Interviewer: The target is DNA-directed RNA polymerase subunit Rpo5, from the TACK group: MRSSSKKKIDISNHELVPKHEILQLEEAYKLVKELGIKPEQLPWIRASDPVAKSIGAKPGDIIKITRKSPFTGESVTYRYVITG

The starting binder is an antibody Fv: VH: EVQLVESGPALVKPTQTLTLTCSFSGFSLSTSVVVLSWIRQPPGKALEWLALIIMDEDDQYITYSSSLKTRLTISKDTSKSQVVLTMTNMDPVDTATYYCARVKYDSSTGAFAIDLWGRGTLVTVSS VL: QPVLTQPPSASGTPGQRVTISCSGSSSIFDDYDISWYQQVPGTAPKLLIYGASYRPSGVPDRFSGSKSATSASLAISGLQSEDEADYYCAAIKIFLKEGLVFGGGTKLTVL

This is the structural model for those sequences.
Amino acid sequence: MRSSSKKKIDISNHELVPKHEILQLEEAYKLVKELGIKPEQLPWIRASDPVAKSIGAKPGDIIKITRKSPFTGESVTYRYVITG
Amino acid sequence: EVQLVESGPALVKPTQTLTLTCSFSGFSLSTSVVVLSWIRQPPGKALEWLALIIMDEDDQYITYSSSLKTRLTISKDTSKSQVVLTMTNMDPVDTATYYCARVKYDSSTGAFAIDLWGRGTLVTVSS
Amino acid sequence: QPVLTQPPSASGTPGQRVTISCSGSSSIFDDYDISWYQQVPGTAPKLLIYGASYRPSGVPDRFSGSKSATSASLAISGLQSEDEADYYCAAIKIFLKEGLVFGGGTKLTVL
């Protein structure tokens, strides 16, 4: 298990990948309604992206990306999965 | 206990607007997100998707078949536990049995499927 | 737009195994959830298989499904006379532009 300290690993930490999770129906629906957008208007990520593949994401899914920082707390972004 | 019942006119004339109602019971919009779809089947022919609505008590998100999008409108009436489909400019080729169906999400497999169908209502468009 | 193709008919005798195919482009079978429906004439369809291979409660285990890159298959083993019906494959993905697609249907005759 890798340390949660970001400063220790800036040079060698190619493995600090933010948590990626596929939204379930209720979460995806609420996000789309809250933002007032169509899902495909979110920033994209390809289904062939190694992290998207590793979690089994498919075109049409919405991925929640959570990045944690000990100084700024938690940030959340969303990506729509496209073909490719 | 869970039911979907389609209702509407059995006969419409060409160019008229069809209005169909799906009355649902046995589940609550206040406790869950529900997905319903309208599907039709011309006599002796294949099933054809028309539209779906993702909804809860307050809000909805609607998608339409791209080939029929300009003719279709879905709305819901939460107080009556109903979803309403309108289809404009009816033509004899639109003669079909129209189904209301529930799409269920299985969180354990991540899969969607239609787990409940209404019995359908036949709409004939006169020639 | 996505298209699913099924043979228009299939047949078998009681006790045999019958396979019904559902073909399309590889993007359909990668992108969508595949499900199968049985429709006895004069009735509404009912769910047989979801997620390409899972059986809902109440569906006999002689019904099975599988999927490859370009096709899905429904297999019925131990064929019975009540299996005579129309069978539809479908592809579902709620947030894709075409969220639900049906195959053309296969009429299964039990000889």

With residues numbered sequentially along each chain, where does it sit?

Designer: VH meets a helical stretch of the target, including L25, E26, Y29 and K33. VL reaches target A28, P39 and the segment from P59 to D61. Every structure and binding outcome here is computed, not measured.

Interviewer: Is a variant with VH S32→V and V35→A expected to keep, gain or lose binding?

Designer: It is likely to lose a great deal. In CDR-H1, S32 has no steady contact, while V35 rests against target L25. Alanine may leave a gap there, but the variant has no reliable pose, and I cannot separate the mutations.

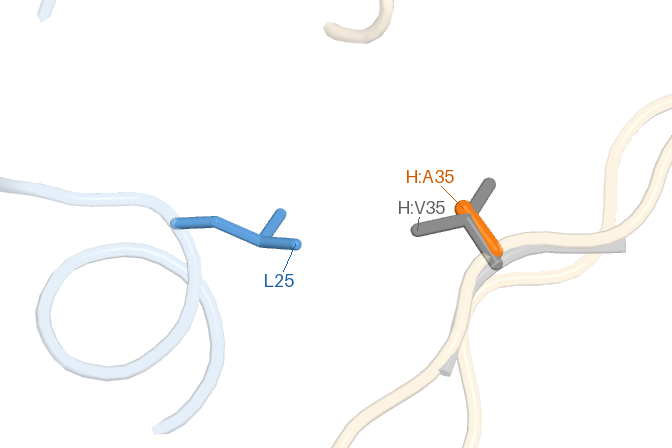
VH V35→A beside target L25, with the old side chain gray, the new one orange and the target blue. In every panel, a dashed line is a polar contact in that particular model; a bond that most other predictions lack is treated as absent in the text.

Interviewer: With VH Y105→Q and VL G99→P, does it hold on as well as before?

Designer: Yes, and far better, by prediction. In CDR-H3, tyrosine only lies against target Q24 and L25, whereas glutamine hydrogen-bonds to Q24 and the backbone of L25. VH V33 also gains a backbone hydrogen bond to target E26. Neither residue at VL 99 makes steady contact, though proline may stiffen CDR-L3. Either mutation could contribute, and this variant becomes the parent, the design to beat.

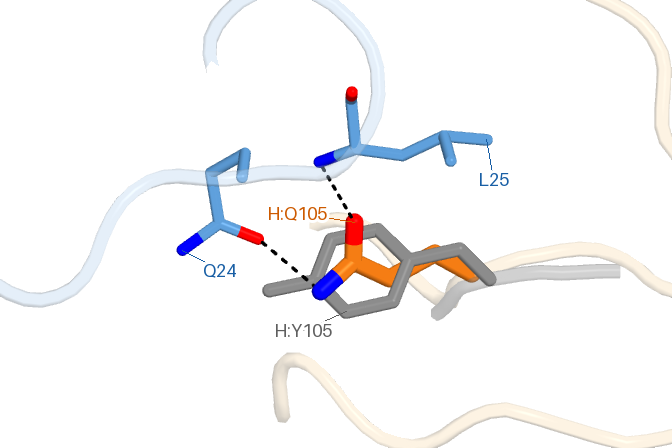
VH Y105→Q with target Q24 and L25.

Interviewer: Are VH S32→R and V33→T expected to enhance or reduce affinity?

Designer: They are expected to reduce it. Arginine, like serine, only grazes target E26. Threonine adds a hydrogen bond to E26 and stays against Y29, but loses valine's packing on L25 and E26. That may be a poor trade, though arginine could share the blame.

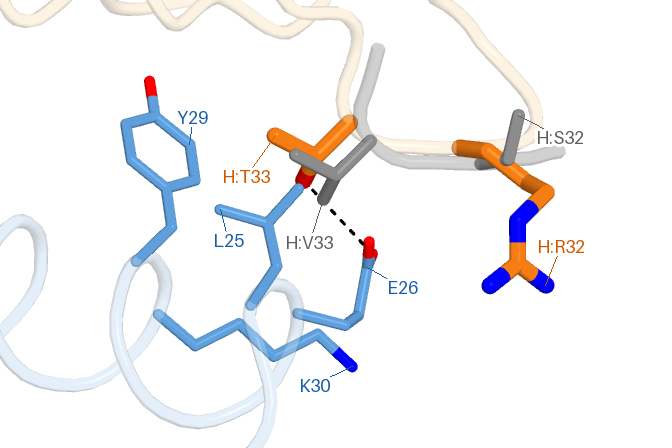
VH V33→T and S32→R with target L25, E26, Y29 and K30.

Interviewer: Imagine the parent with only VL F95→Y. How would its affinity compare?

Designer: Its predicted affinity is much lower. This CDR-L3 ring keeps its contacts with target A28 and P39 and its backbone hydrogen bond to Y80. Tyrosine even adds a hydrogen bond to the backbone of Y29, but VH Y61 loses its packing on that residue. I infer that the hydroxyl disturbs a snug, nonpolar fit.

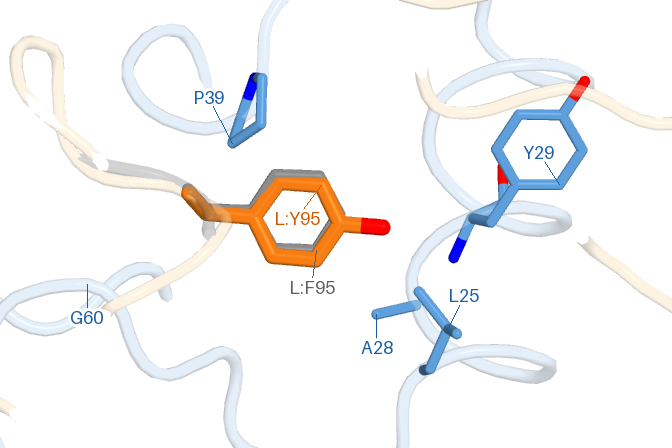
VL F95→Y among target L25, A28, Y29, P39 and G60.

Interviewer: Should VH Q60→A go into affinity maturation?

Designer: It is optional, as predicted binding is about the same. This CDR-H2 residue hydrogen-bonds to target Y29 and K33 through its backbone, which alanine does too. Elsewhere, VL D30 gains a backbone hydrogen bond to target K58, and VH Q105 loses its packing on Q24. The parent stays.

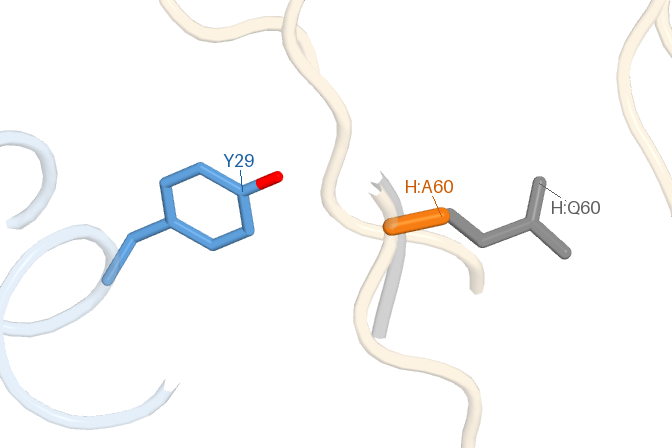
VH Q60→A near target Y29.

Interviewer: Rate VH A113→G: helps, hurts or neutral?

Designer: It is predicted to help, and it joins the parent. Neither residue makes steady contact from this CDR-H3 position. VL F95 gains packing on target L25, while VH V33 and V35 lose theirs, and V33 loses its bond to E26. Glycine may let the loop settle differently, but the contacts do not explain the gain.

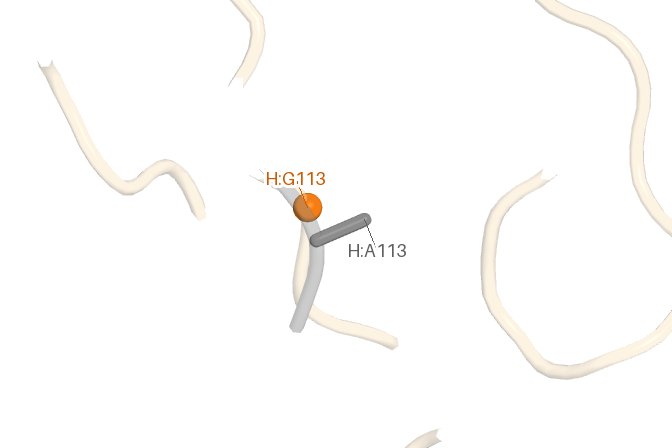
VH A113→G, with no target residue close enough to show.

Interviewer: Would VH Q60→S keep, gain or lose binding?

Designer: It is predicted to keep it, so the parent is unchanged. The backbone hydrogen bonds to target Y29 and K33 survive, as with alanine, suggesting that the side chain matters little.

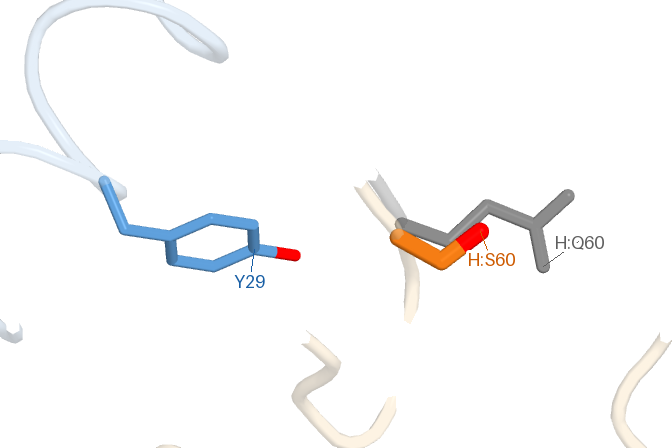
VH Q60→S near target Y29.

Interviewer: Does the VH V33→I variant hold on as well?

Designer: About as well, as modelled. Valine touches target E26 and Y29, and the longer isoleucine also reaches L25. VL F95 picks up target I62. The extra contact brings no clear benefit, and the parent keeps valine.

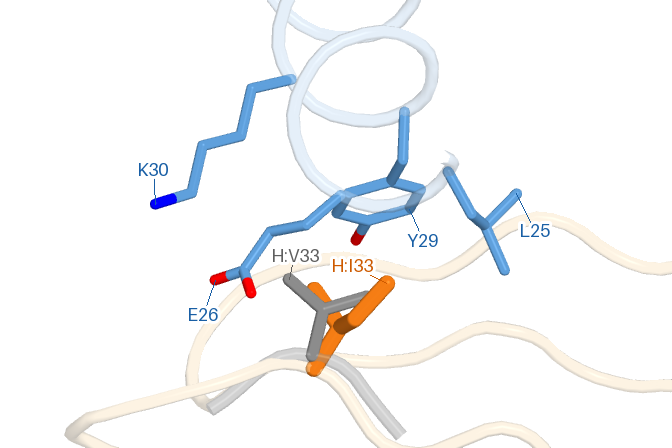
VH V33→I with target L25, E26, Y29 and K30.

Interviewer: Are VH Y61→D and Q105→T enhancing or reducing?

Designer: They are expected to be reducing. In CDR-H2, Y61 lies against target Y29 and P39. Aspartate keeps Y29 and forms a salt bridge with K38, but gives up P39. The shorter threonine loses all of glutamine's steady contacts with Q24 and L25. The salt bridge apparently cannot cover the combined losses.

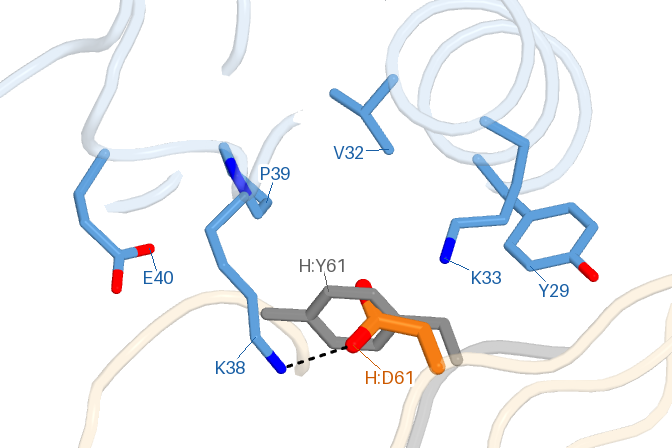
VH Y61→D with target Y29, V32, K33, K38, P39 and E40.

Interviewer: Suppose the only mutation is VH D56→Y. How does affinity compare?

Designer: It is predicted to be comparable, so the parent stands. This CDR-H2 aspartate touches and hydrogen-bonds to target Y29. Tyrosine drops the bond but spreads across Y29, K30 and K33, while a backbone hydrogen bond to Y29 passes from VH D59 to VH Y61. Broader packing may offset the lost bond.

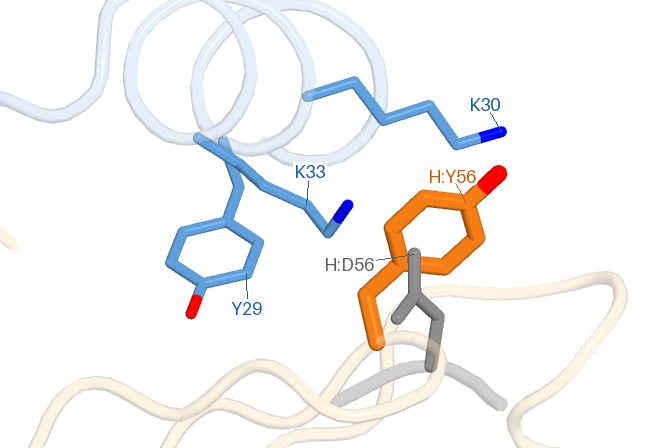
VH D56→Y with target Y29, K30 and K33.

Interviewer: Should VH Q105→T with VL D31→E go forward?

Designer: No, the pair is predicted to undermine binding. In CDR-L1, glutamate rests on target P59 just as aspartate does. Threonine again loses the hydrogen bonds to Q24 and L25, making it the likelier cause, although it is not tested alone.

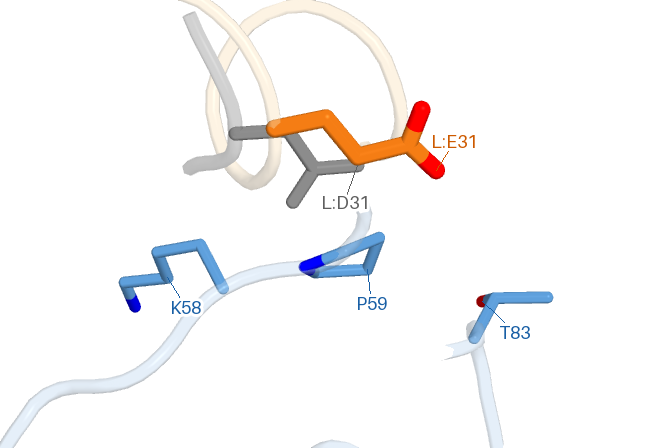
VL D31→E with target K58, P59 and T83.

Interviewer: How do you rate VH Y61→G?

Designer: It hurts predicted binding. Without the ring against target Y29 and P39, this position merely brushes Y29 and K33, and VH D56 loses its hydrogen bond to Y29. The tyrosine seems both to cover the target and to support its own loop.

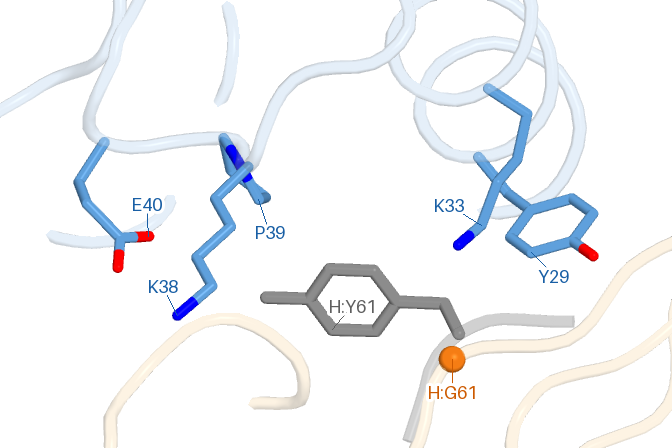
VH Y61→G with target Y29, K33, K38, P39 and E40.

Interviewer: Is VH I54→V expected to keep, gain or lose binding?

Designer: It is likely to keep it, with no change of parent. Both side chains reach target Y29 from CDR-H2, and VL F95 now touches Y29 too. Isoleucine's extra carbon seems dispensable.

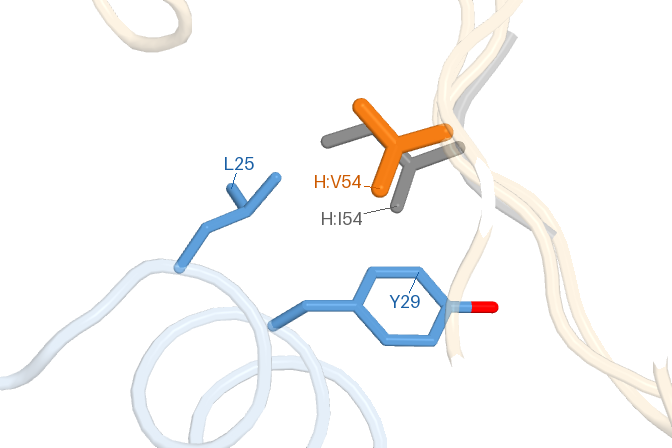
VH I54→V with target L25 and Y29.

Interviewer: With VH Y61→H, VH F112→R and VL I94→P, does it still hold on as well?

Designer: No, far less well in the prediction, with no dependable pose. In the parent, VH F112 and VL I94 both press on target L25, and VH Y61 covers Y29 and P39. A charge beside leucine, a proline constraining CDR-L3 or a smaller ring could each be responsible.

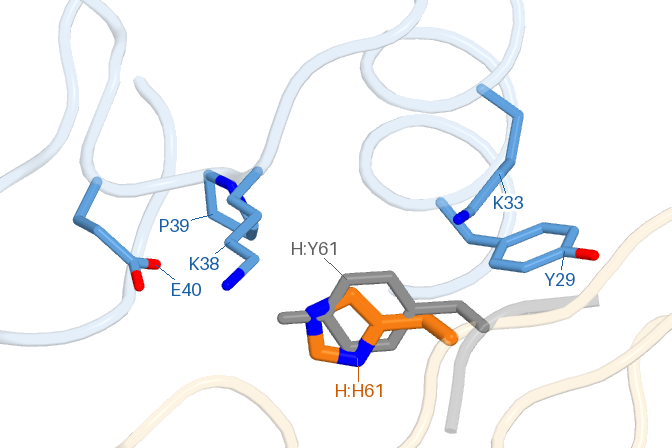
VH Y61→H with target Y29, K33, K38, P39 and E40.

Interviewer: Are VH V33→I, VH Q60→S and VL D30→G together enhancing or reducing?

Designer: They are expected to be enhancing, and all three enter the parent. Isoleucine again reaches target L25, VL F95 gains I62, and serine preserves the backbone bonds. In CDR-L1, glycine only skims target K58, as aspartate does. Each VH mutation is neutral alone, which points to glycine or the combination, but the contacts do not settle it.

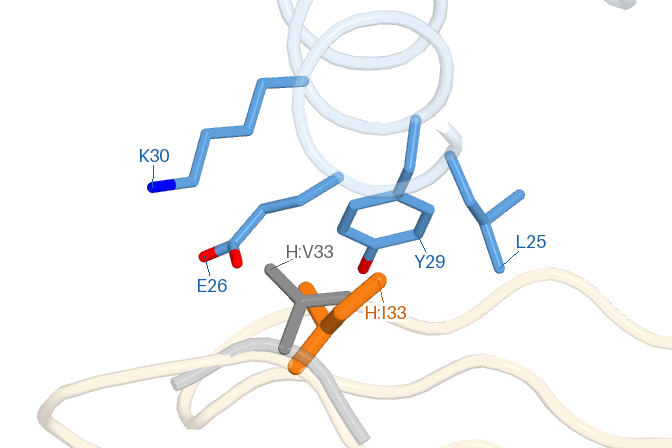
VH V33→I with target L25, E26, Y29 and K30.

Interviewer: Imagine that parent with VH I33→E and Y61→H. How does it compare?

Designer: Its predicted affinity is lower. Glutamate keeps isoleucine's contacts but puts a negative charge near target E26. Histidine scarcely reaches Y29 and P39, where tyrosine packs. VH D58 gains a salt bridge to target K33, but VH S60 loses its bond to Y29, and VL I94 and L96 slip off L25 and P59, respectively. Both repulsion and poorer packing may contribute.

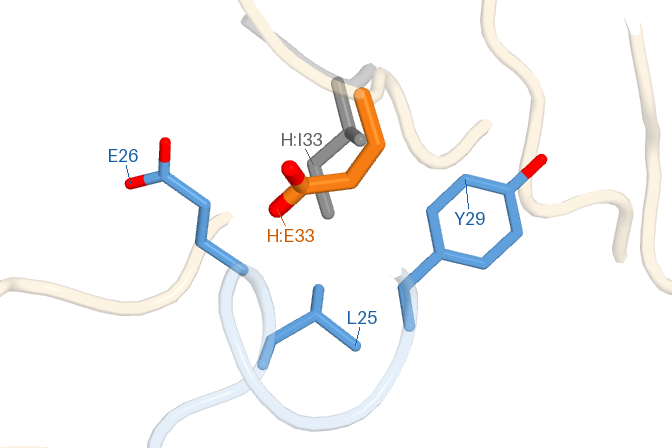
VH I33→E with target L25, E26 and Y29.

Interviewer: Should VH I54→V, VL G30→R and VL I94→L go into maturation?

Designer: No, together they weaken predicted binding. Valine still meets target Y29, leucine still meets L25, and arginine has only glycine's glancing contact with K58. Yet VH I33, VH Y61 and VL F95 lose packing on L25, Y29 and A28, respectively, despite new contacts that include the VH D58 salt bridge to K33. Since I54→V is neutral in an earlier parent, I suspect the VL mutations.

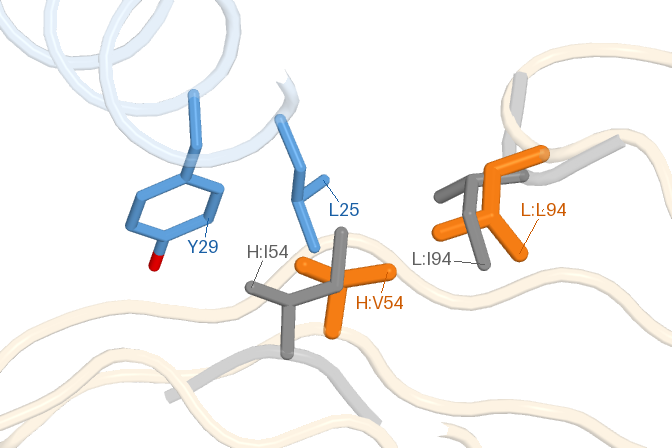
VH I54→V and VL I94→L with target L25 and Y29.

Interviewer: Which design comes out best overall?

Designer: The one carrying VH V33→I, Q60→S, Y105→Q and A113→G, with VL D30→G and G99→P. It has a confidently modelled interface and is predicted to bind far better than the start: VH: EVQLVESGPALVKPTQTLTLTCSFSGFSLSTSIVVLSWIRQPPGKALEWLALIIMDEDDSYITYSSSLKTRLTISKDTSKSQVVLTMTNMDPVDTATYYCARVKQDSSTGAFGIDLWGRGTLVTVSS VL: QPVLTQPPSASGTPGQRVTISCSGSSSIFGDYDISWYQQVPGTAPKLLIYGASYRPSGVPDRFSGSKSATSASLAISGLQSEDEADYYCAAIKIFLKEPLVFGGGTKLTVL

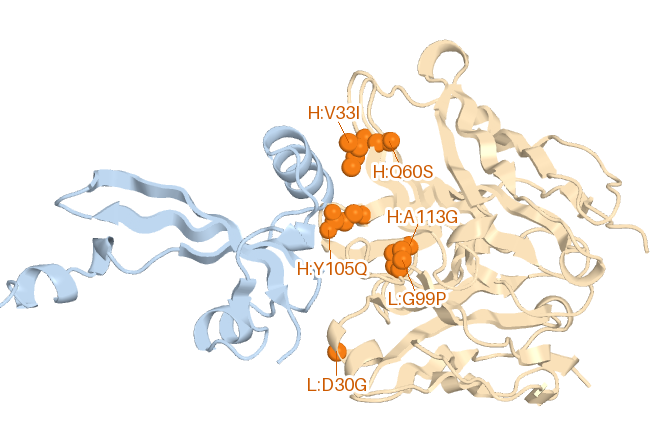
The final complex, with the target pale blue, the binder pale orange and side chains that differ from the start as orange spheres.

Interviewer: What does this target want from a binder?

Designer: The predictions favor nonpolar cover over target L25, Y29 and P39. That means phenylalanine at VL 95, tyrosine at VH 61, and valine or isoleucine at VH 33 and 54, with VH F112 and VL I94 against L25. At the edge, they favor glutamine at VH 105, hydrogen-bonding to the backbone of L25. The salt bridge from VL K93 to target D61 is present in both the starting and final designs, though untested.

VH 60 works through its backbone and tolerates small residues, while VH 56 accepts aspartate or tyrosine. Glycine at VH 113 is favored without direct contact, and VL G30 and P99 have support only in combinations.

The predictions argue against a hydroxyl on the VL 95 ring and against shrinking VH 61. More tentatively, they disfavor polar residues at VH 33 and threonine at VH 105. Here, a new hydrogen bond or salt bridge does not seem to pay for disrupted packing.